The starting design is a 92-residue minibinder whose three helices lie against a substrate-binding domain-containing protein from Marinomonas sp. GJ51-6.

Target sequence: MLDKEGQKKIAFCSTWLDRRAMLRKKAWEAALVENGLEAHRFVNTNERTSFHTGADAISEILNLWPDTDAVFFVNDDMAGGAVMQCQRYGIQVGKELDIVGFNDLDFAEVINPRLTTIRIPRVEMAEMAVTTLIALIEQKPVETLHATMPYELMERESA

Starting binder: GLFDKFDRDFARALDQFEKLWKAARGDDEDAAELLKIIKAVLRKYWPKAMKKLRKKAAGESDKKTRKLFKEALKEFKKDAVASLVDEFEKFN

Most of the interface gathers around one target helix, from Arg122 to Glu138, whose nonpolar face is covered by binder residues such as Phe10, Ala13, Phe17, Ile38, Leu42 and Phe76. To one side, binder Glu29 forms a salt bridge with target Arg19. All structures and binding outcomes here are computational estimates, and none has been measured.

## Design 1

Q: What happens on changing phenylalanine 3 to leucine in the binder's first helix and leucine 42 to phenylalanine in its second?

A: The prediction holds level, so the starting design remains the current lead. Position 3 has no lasting target contact either way. Phe42 reaches beyond target Leu133 to Ala129 and Val130, but binder Leu14 loses Leu133, so the ring may simply redistribute the packing.

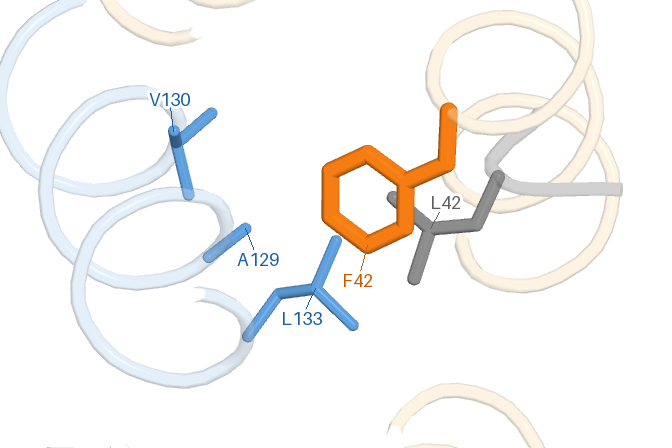
Leucine 42 to phenylalanine near target Ala129, Val130 and Leu133, with the old side chain gray, the new one orange and target residues blue. These views use one predicted model apiece and draw its polar contacts as dashes; the description keeps to bonds found in a majority of the models.

## Design 2

Q: How about glutamate 29 to proline, at the start of the second helix?

A: There is no appreciable predicted change, and the current lead stays. The salt bridge to target Arg19 disappears, and proline only grazes target Leu23, suggesting that the bridge contributes little here.

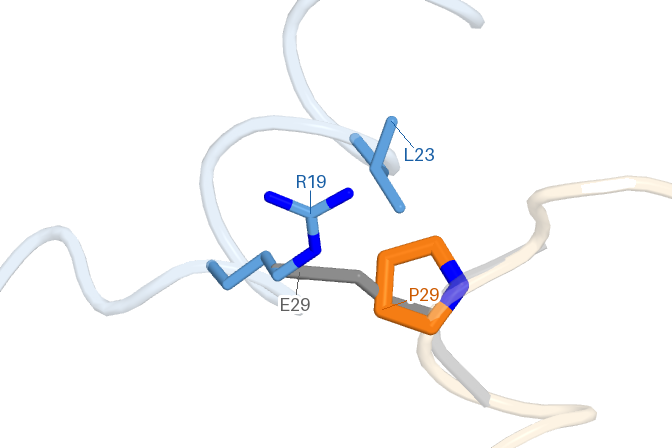
Glutamate 29 to proline near target Arg19 and Leu23, with the old binder overlaid on the new pose.

## Design 3

Q: Suppose we change arginine 25 to tyrosine in the first helix, aspartate 28 to asparagine in the following loop, and phenylalanine 88 to glutamine in the third helix?

A: A predicted gain makes this the current lead. Where Arg25 contacted target Ala147, Tyr25 lies against Met125, Thr148 and Met149, whose methionines are good partners for an aromatic ring. Position 28, previously unengaged, now touches target Met149 and hydrogen-bonds to Tyr151, while binder Asp30 gains a salt bridge to target Arg24. Gln88 gives up phenylalanine's packing against target Arg122, Met125 and Ala126. No single change can take the credit.

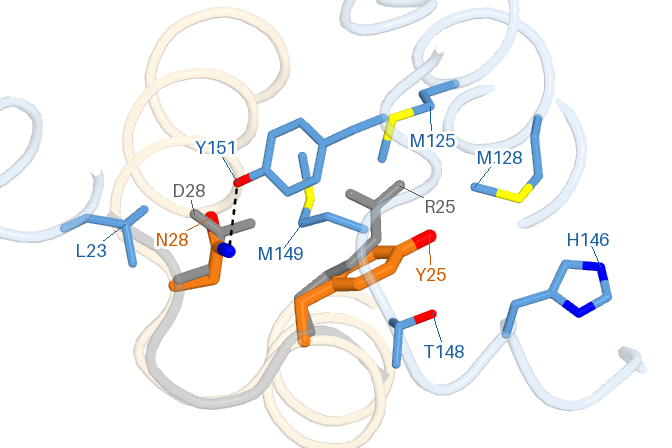
Arginine 25 to tyrosine and aspartate 28 to asparagine near target Met125, Thr148, Met149 and Tyr151, with the old binder overlaid on the new pose.

## Design 4

Q: What does glutamate 29 to proline do in this current lead?

A: It brings a predicted gain and is carried forward. Proline gives up the salt bridge but keeps contact with target Arg19 and Arg20 and adds Leu23, while the backbone of binder Asp27 hydrogen-bonds to target Arg19. Proline suits helix starts and may steady the newly engaged loop, which could explain why it made no difference earlier.

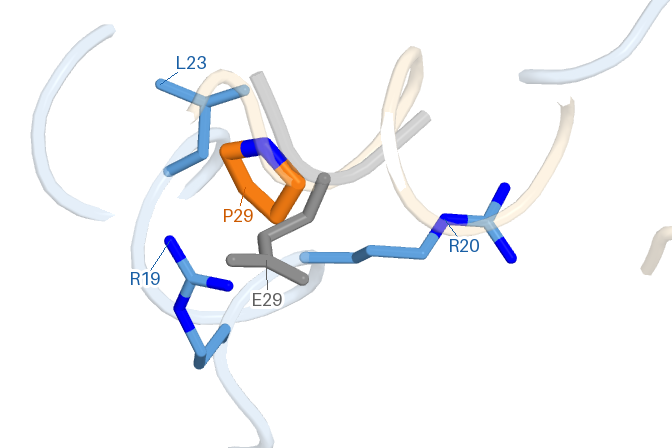
Glutamate 29 to proline beside target Arg19, Arg20 and Leu23.

## Design 5

Q: What follows from changing its neighbor, aspartate 30, to methionine?

A: The predicted loss is large, and aspartate stays. Asp30 forms salt bridges with target Arg20 and Arg24 and a hydrogen bond with Tyr151. Methionine still contacts target Arg24 and Tyr151 and reaches Phe102, but it is uncharged and both bridges vanish. Nonpolar packing seems a poor substitute beside these arginines.

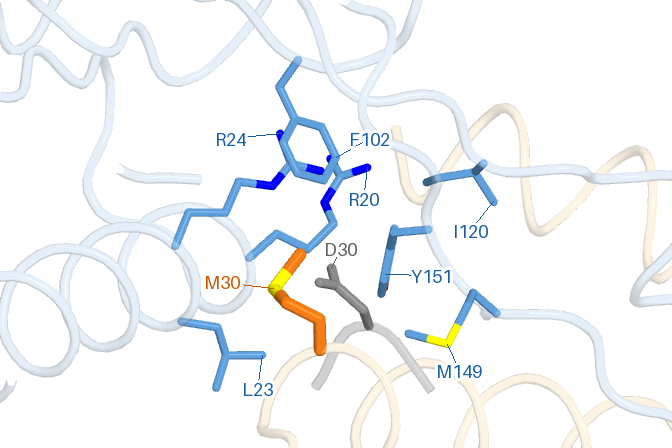
Aspartate 30 to methionine among target Arg20, Arg24, Phe102 and Tyr151.

## Design 6

Q: How does the binder fare with asparagine 28 to aspartate in the loop, plus valine 81 to isoleucine and glutamine 88 to phenylalanine in the third helix?

A: It takes a predicted loss, leaving the current lead in place. Positions 28 and 81 keep their partners, and Phe88 recovers packing against target Arg122, Met125 and Ala126. However, binder Trp21 loses target Leu145, and binder Phe91 loses target Arg122. The contacts identify no clear culprit.

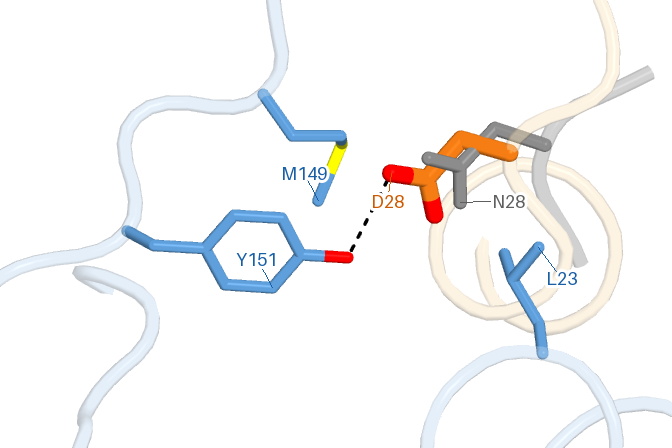
Asparagine 28 to aspartate near target Leu23, Met149 and Tyr151.

## Design 7

Q: What of aspartate 9 to histidine in the first helix, with glutamate 33 to threonine in the second?

A: The prediction is about the same, and neither is adopted. Both residues at position 9 merely brush the target near Ile137, and both at 33 touch target Arg20. Binder Arg12 loses a hydrogen bond to the backbone of target Leu136, at no evident cost.

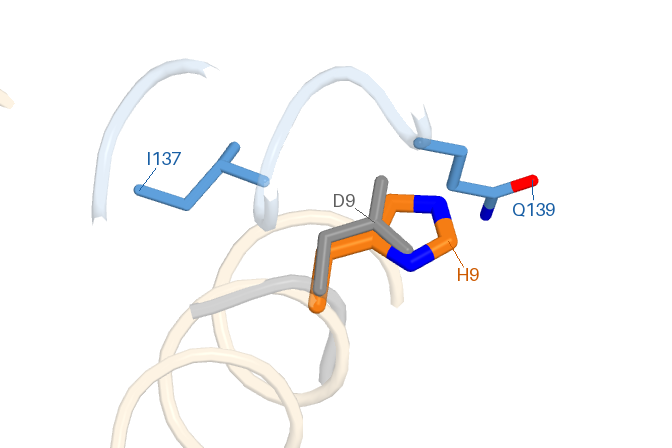
Aspartate 9 to histidine near target Ile137 and Gln139.

## Design 8

Q: What would you expect from leucine 84 to glutamine and valine 85 to glutamate, both in the third helix?

A: The pair yields a predicted gain and joins the current lead. Position 84 still rests on target Ala126 and position 85 on Val123, while binder Ile38 adds contact with target Ala126. These similar contacts hardly explain the result. Possibly the new side chains pack through their carbon stems while their polar tips face water.

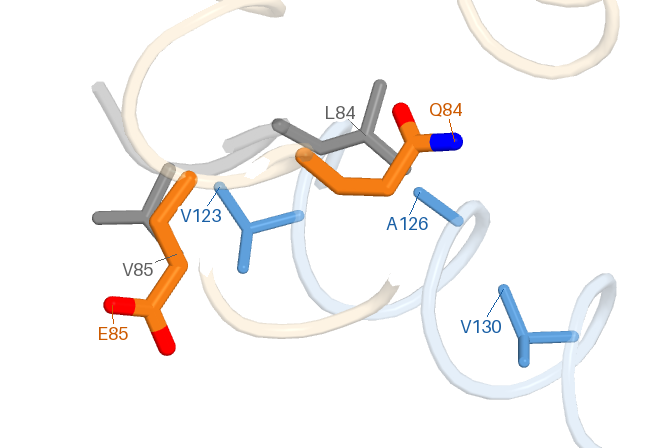
Leucine 84 to glutamine and valine 85 to glutamate near target Val123, Ala126 and Val130.

## Design 9

Q: Where do we land with aspartate 27 to tyrosine in the loop, proline 29 to glutamate, and glutamine 88 to phenylalanine?

A: We get a large predicted loss and keep the current lead. Tyr27 loses the backbone hydrogen bond to target Arg19, Glu29 loses target Leu23, and Phe88 touches target Arg122 without the former hydrogen bond. Binder Asp30 also loses its bridge to target Arg20. A disturbed loop is a plausible cause, though the changes are not separated.

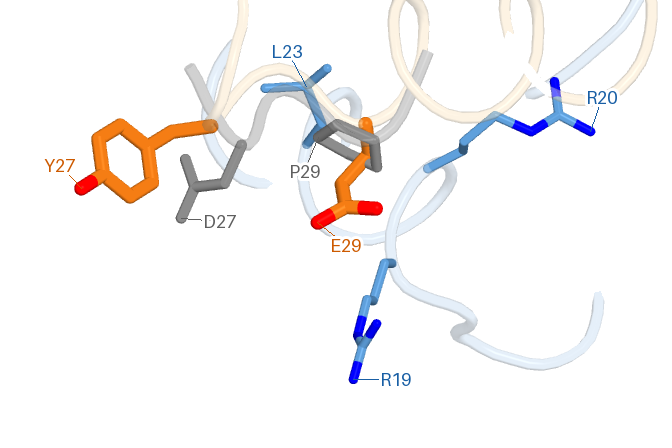
Proline 29 to glutamate and aspartate 27 to tyrosine near target Arg19, Arg20 and Leu23.

## Design 10

Q: And glutamine 16 to arginine in the first helix, with leucine 73 to lysine in the third?

A: This is a predicted loss, so both are dropped. Position 16 stays against target Leu136. Lys73 gains a salt bridge to target Glu138 but gives up leucine's contact with Ile137, and binder Ala80 and Phe91 lose target Val130 and Arg20, respectively. The new charge pair apparently does not repay the lost packing.

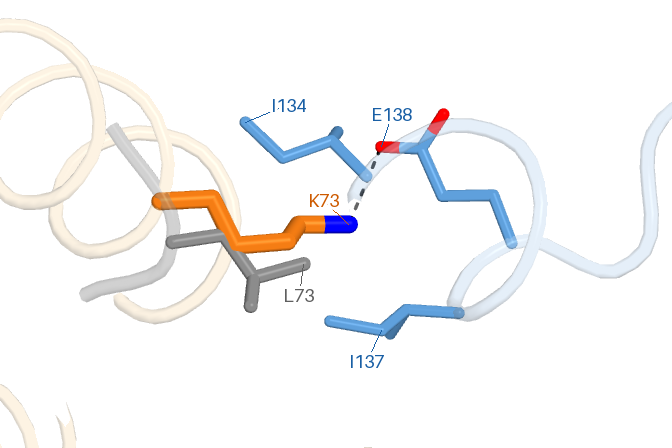
Leucine 73 to lysine beside target Ile134, Ile137 and Glu138.

## Design 11

Q: What comes of aspartate 27 to glutamate in the loop, isoleucine 38 to glutamate in the second helix, and phenylalanine 91 to isoleucine in the third?

A: A large predicted loss rules them out. No reliable pose emerges, so the new contacts are unknown. In the current lead, Asp27 bonds to target Arg19, Ile38 covers target Ala126 and Ala129, and Phe91 meets target Arg20, Ile120 and Arg122. Burying a charge against the alanines could be costly, but any of the changes may contribute.

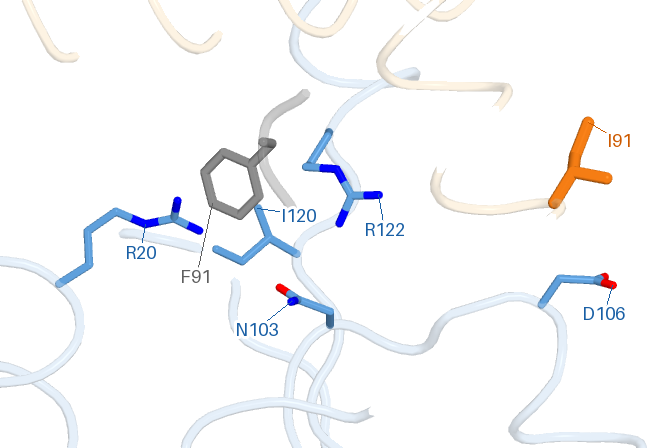
Phenylalanine 91 to isoleucine near target Arg20, Ile120 and Arg122, with the variant overlaid on the earlier pose.

## Design 12

Q: How about alanine 13 to isoleucine in the first helix, together with aspartate 27 to tyrosine?

A: The current lead stands, because this predicted loss is also large. Again the binder cannot be placed with confidence. Ala13 nestles among target Leu133, Leu136 and Ile137, where a branched side chain may not fit, but the tyrosine could equally upset the loop's bond to target Arg19.

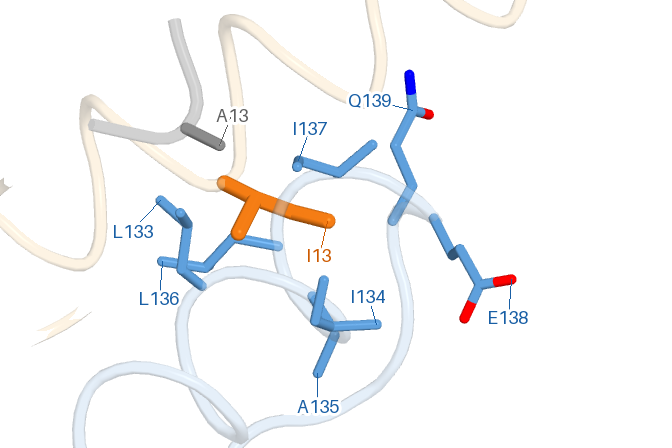
Alanine 13 to isoleucine near target Leu133, Leu136 and Ile137, with the variant overlaid on the earlier pose.

## Design 13

Q: What if the only change is aspartate 30 to glutamine?

A: A large predicted loss follows, and aspartate is retained. Glutamine preserves contact with target Ile120 and the hydrogen bond to Tyr151, yet forms neither salt bridge with Arg20 or Arg24. Binder Asp27 and Pro29 also lose their hold on target Arg19. Since polar glutamine and nonpolar methionine both fall short, the negative charge is probably what matters.

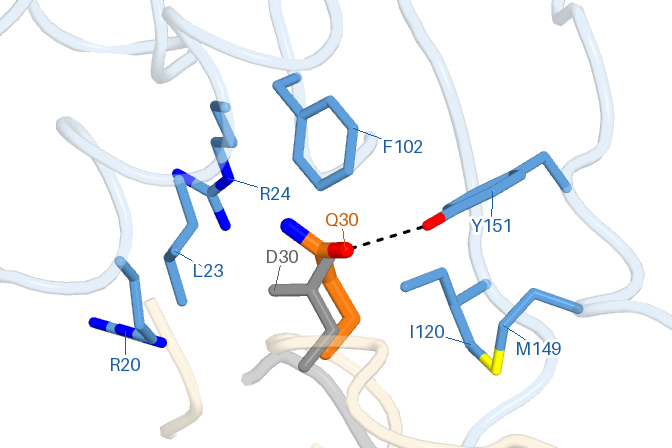
Aspartate 30 to glutamine among target Arg20, Arg24, Ile120 and Tyr151.

## Design 14

Q: What does tyrosine 25 to glutamate do at the end of the first helix?

A: It produces a predicted loss and is not kept. Tyrosine spans target Met125, His146, Thr148 and Met149, whereas glutamate retains only Met149, which binder Asn28 no longer packs against. A smaller, charged side chain seems unable to cover this patch as the ring does.

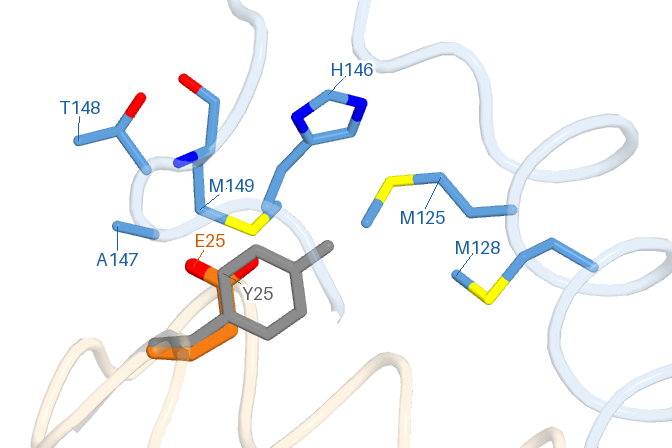
Tyrosine 25 to glutamate near target Met125, His146, Thr148 and Met149.

## Design 15

Q: Suppose tyrosine 25 to glutamate comes with asparagine 28 to aspartate and glutamate 85 to valine?

A: Now the predicted loss is large, and the current lead remains. Glu25 again holds only target Met149, Asp28 loses the hydrogen bond to target Tyr151 and only skims the surface, and position 85 stays on target Val123. Extra negative charges beside binder Asp27 and Asp30 may strain the loop, though the valine could also matter.

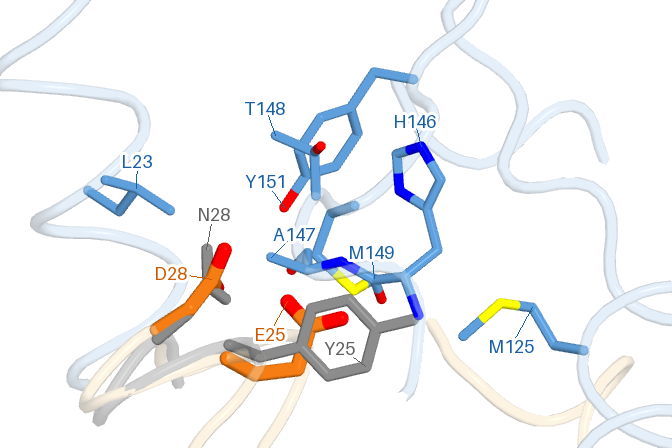
Tyrosine 25 to glutamate and asparagine 28 to aspartate near target Met125, Met149 and Tyr151.

## Design 16

Q: What results from pairing tyrosine 25 to glutamate with aspartate 27 to tyrosine?

A: The pair gives a large predicted loss and is set aside. Glu25 makes only glancing contact with the target from His146 to Met149, and Tyr27 brushes target Arg19 without the backbone hydrogen bond. The loss exceeds that of Glu25 alone, suggesting that replacing Asp27 adds its own cost, perhaps by altering the loop's shape.

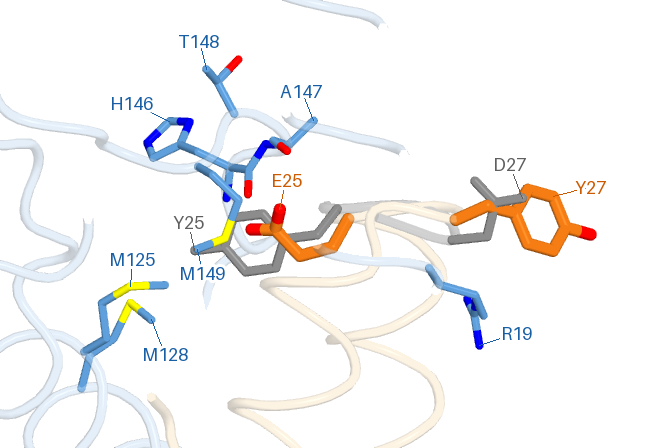
Tyrosine 25 to glutamate and aspartate 27 to tyrosine near target Arg19, His146, Thr148 and Met149.

## What the predictions favor

The best overall is design 8, a large predicted gain over the start, with a confidently modelled interface. Its new residues are Tyr25, Asn28, Pro29, Gln84, Glu85 and Gln88.

Final binder: GLFDKFDRDFARALDQFEKLWKAAYGDNPDAAELLKIIKAVLRKYWPKAMKKLRKKAAGESDKKTRKLFKEALKEFKKDAVASQEDEQEKFN

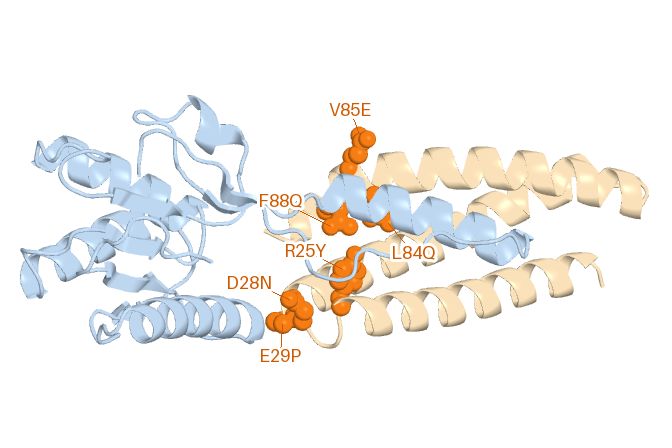
The whole final complex, with the target pale blue, the binder pale orange and side chains that differ from the start as orange spheres.

The predictions favor a nonpolar binder face over the target helix from Ala126 to Ile137, including small Ala13 and aliphatic Ile38 and Leu73, although these three are only changed alongside others. Near target Val123, polar side chains at binder positions 84, 85 and 88 are favored in the combinations tried.

The clearest preferences lie around the binder's first loop: an aromatic ring at 25 against target Met125 and Met149, proline at 29 once the loop is engaged, and above all a negative charge at 30 for target Arg20 and Arg24. Binder Asp27 and Asn28 appear to support this arrangement through hydrogen bonds. The predictions argue against neutralizing position 30 or putting an acid at 25 and, less certainly, against bulk at 13 or 27 and charge at 38 or 73.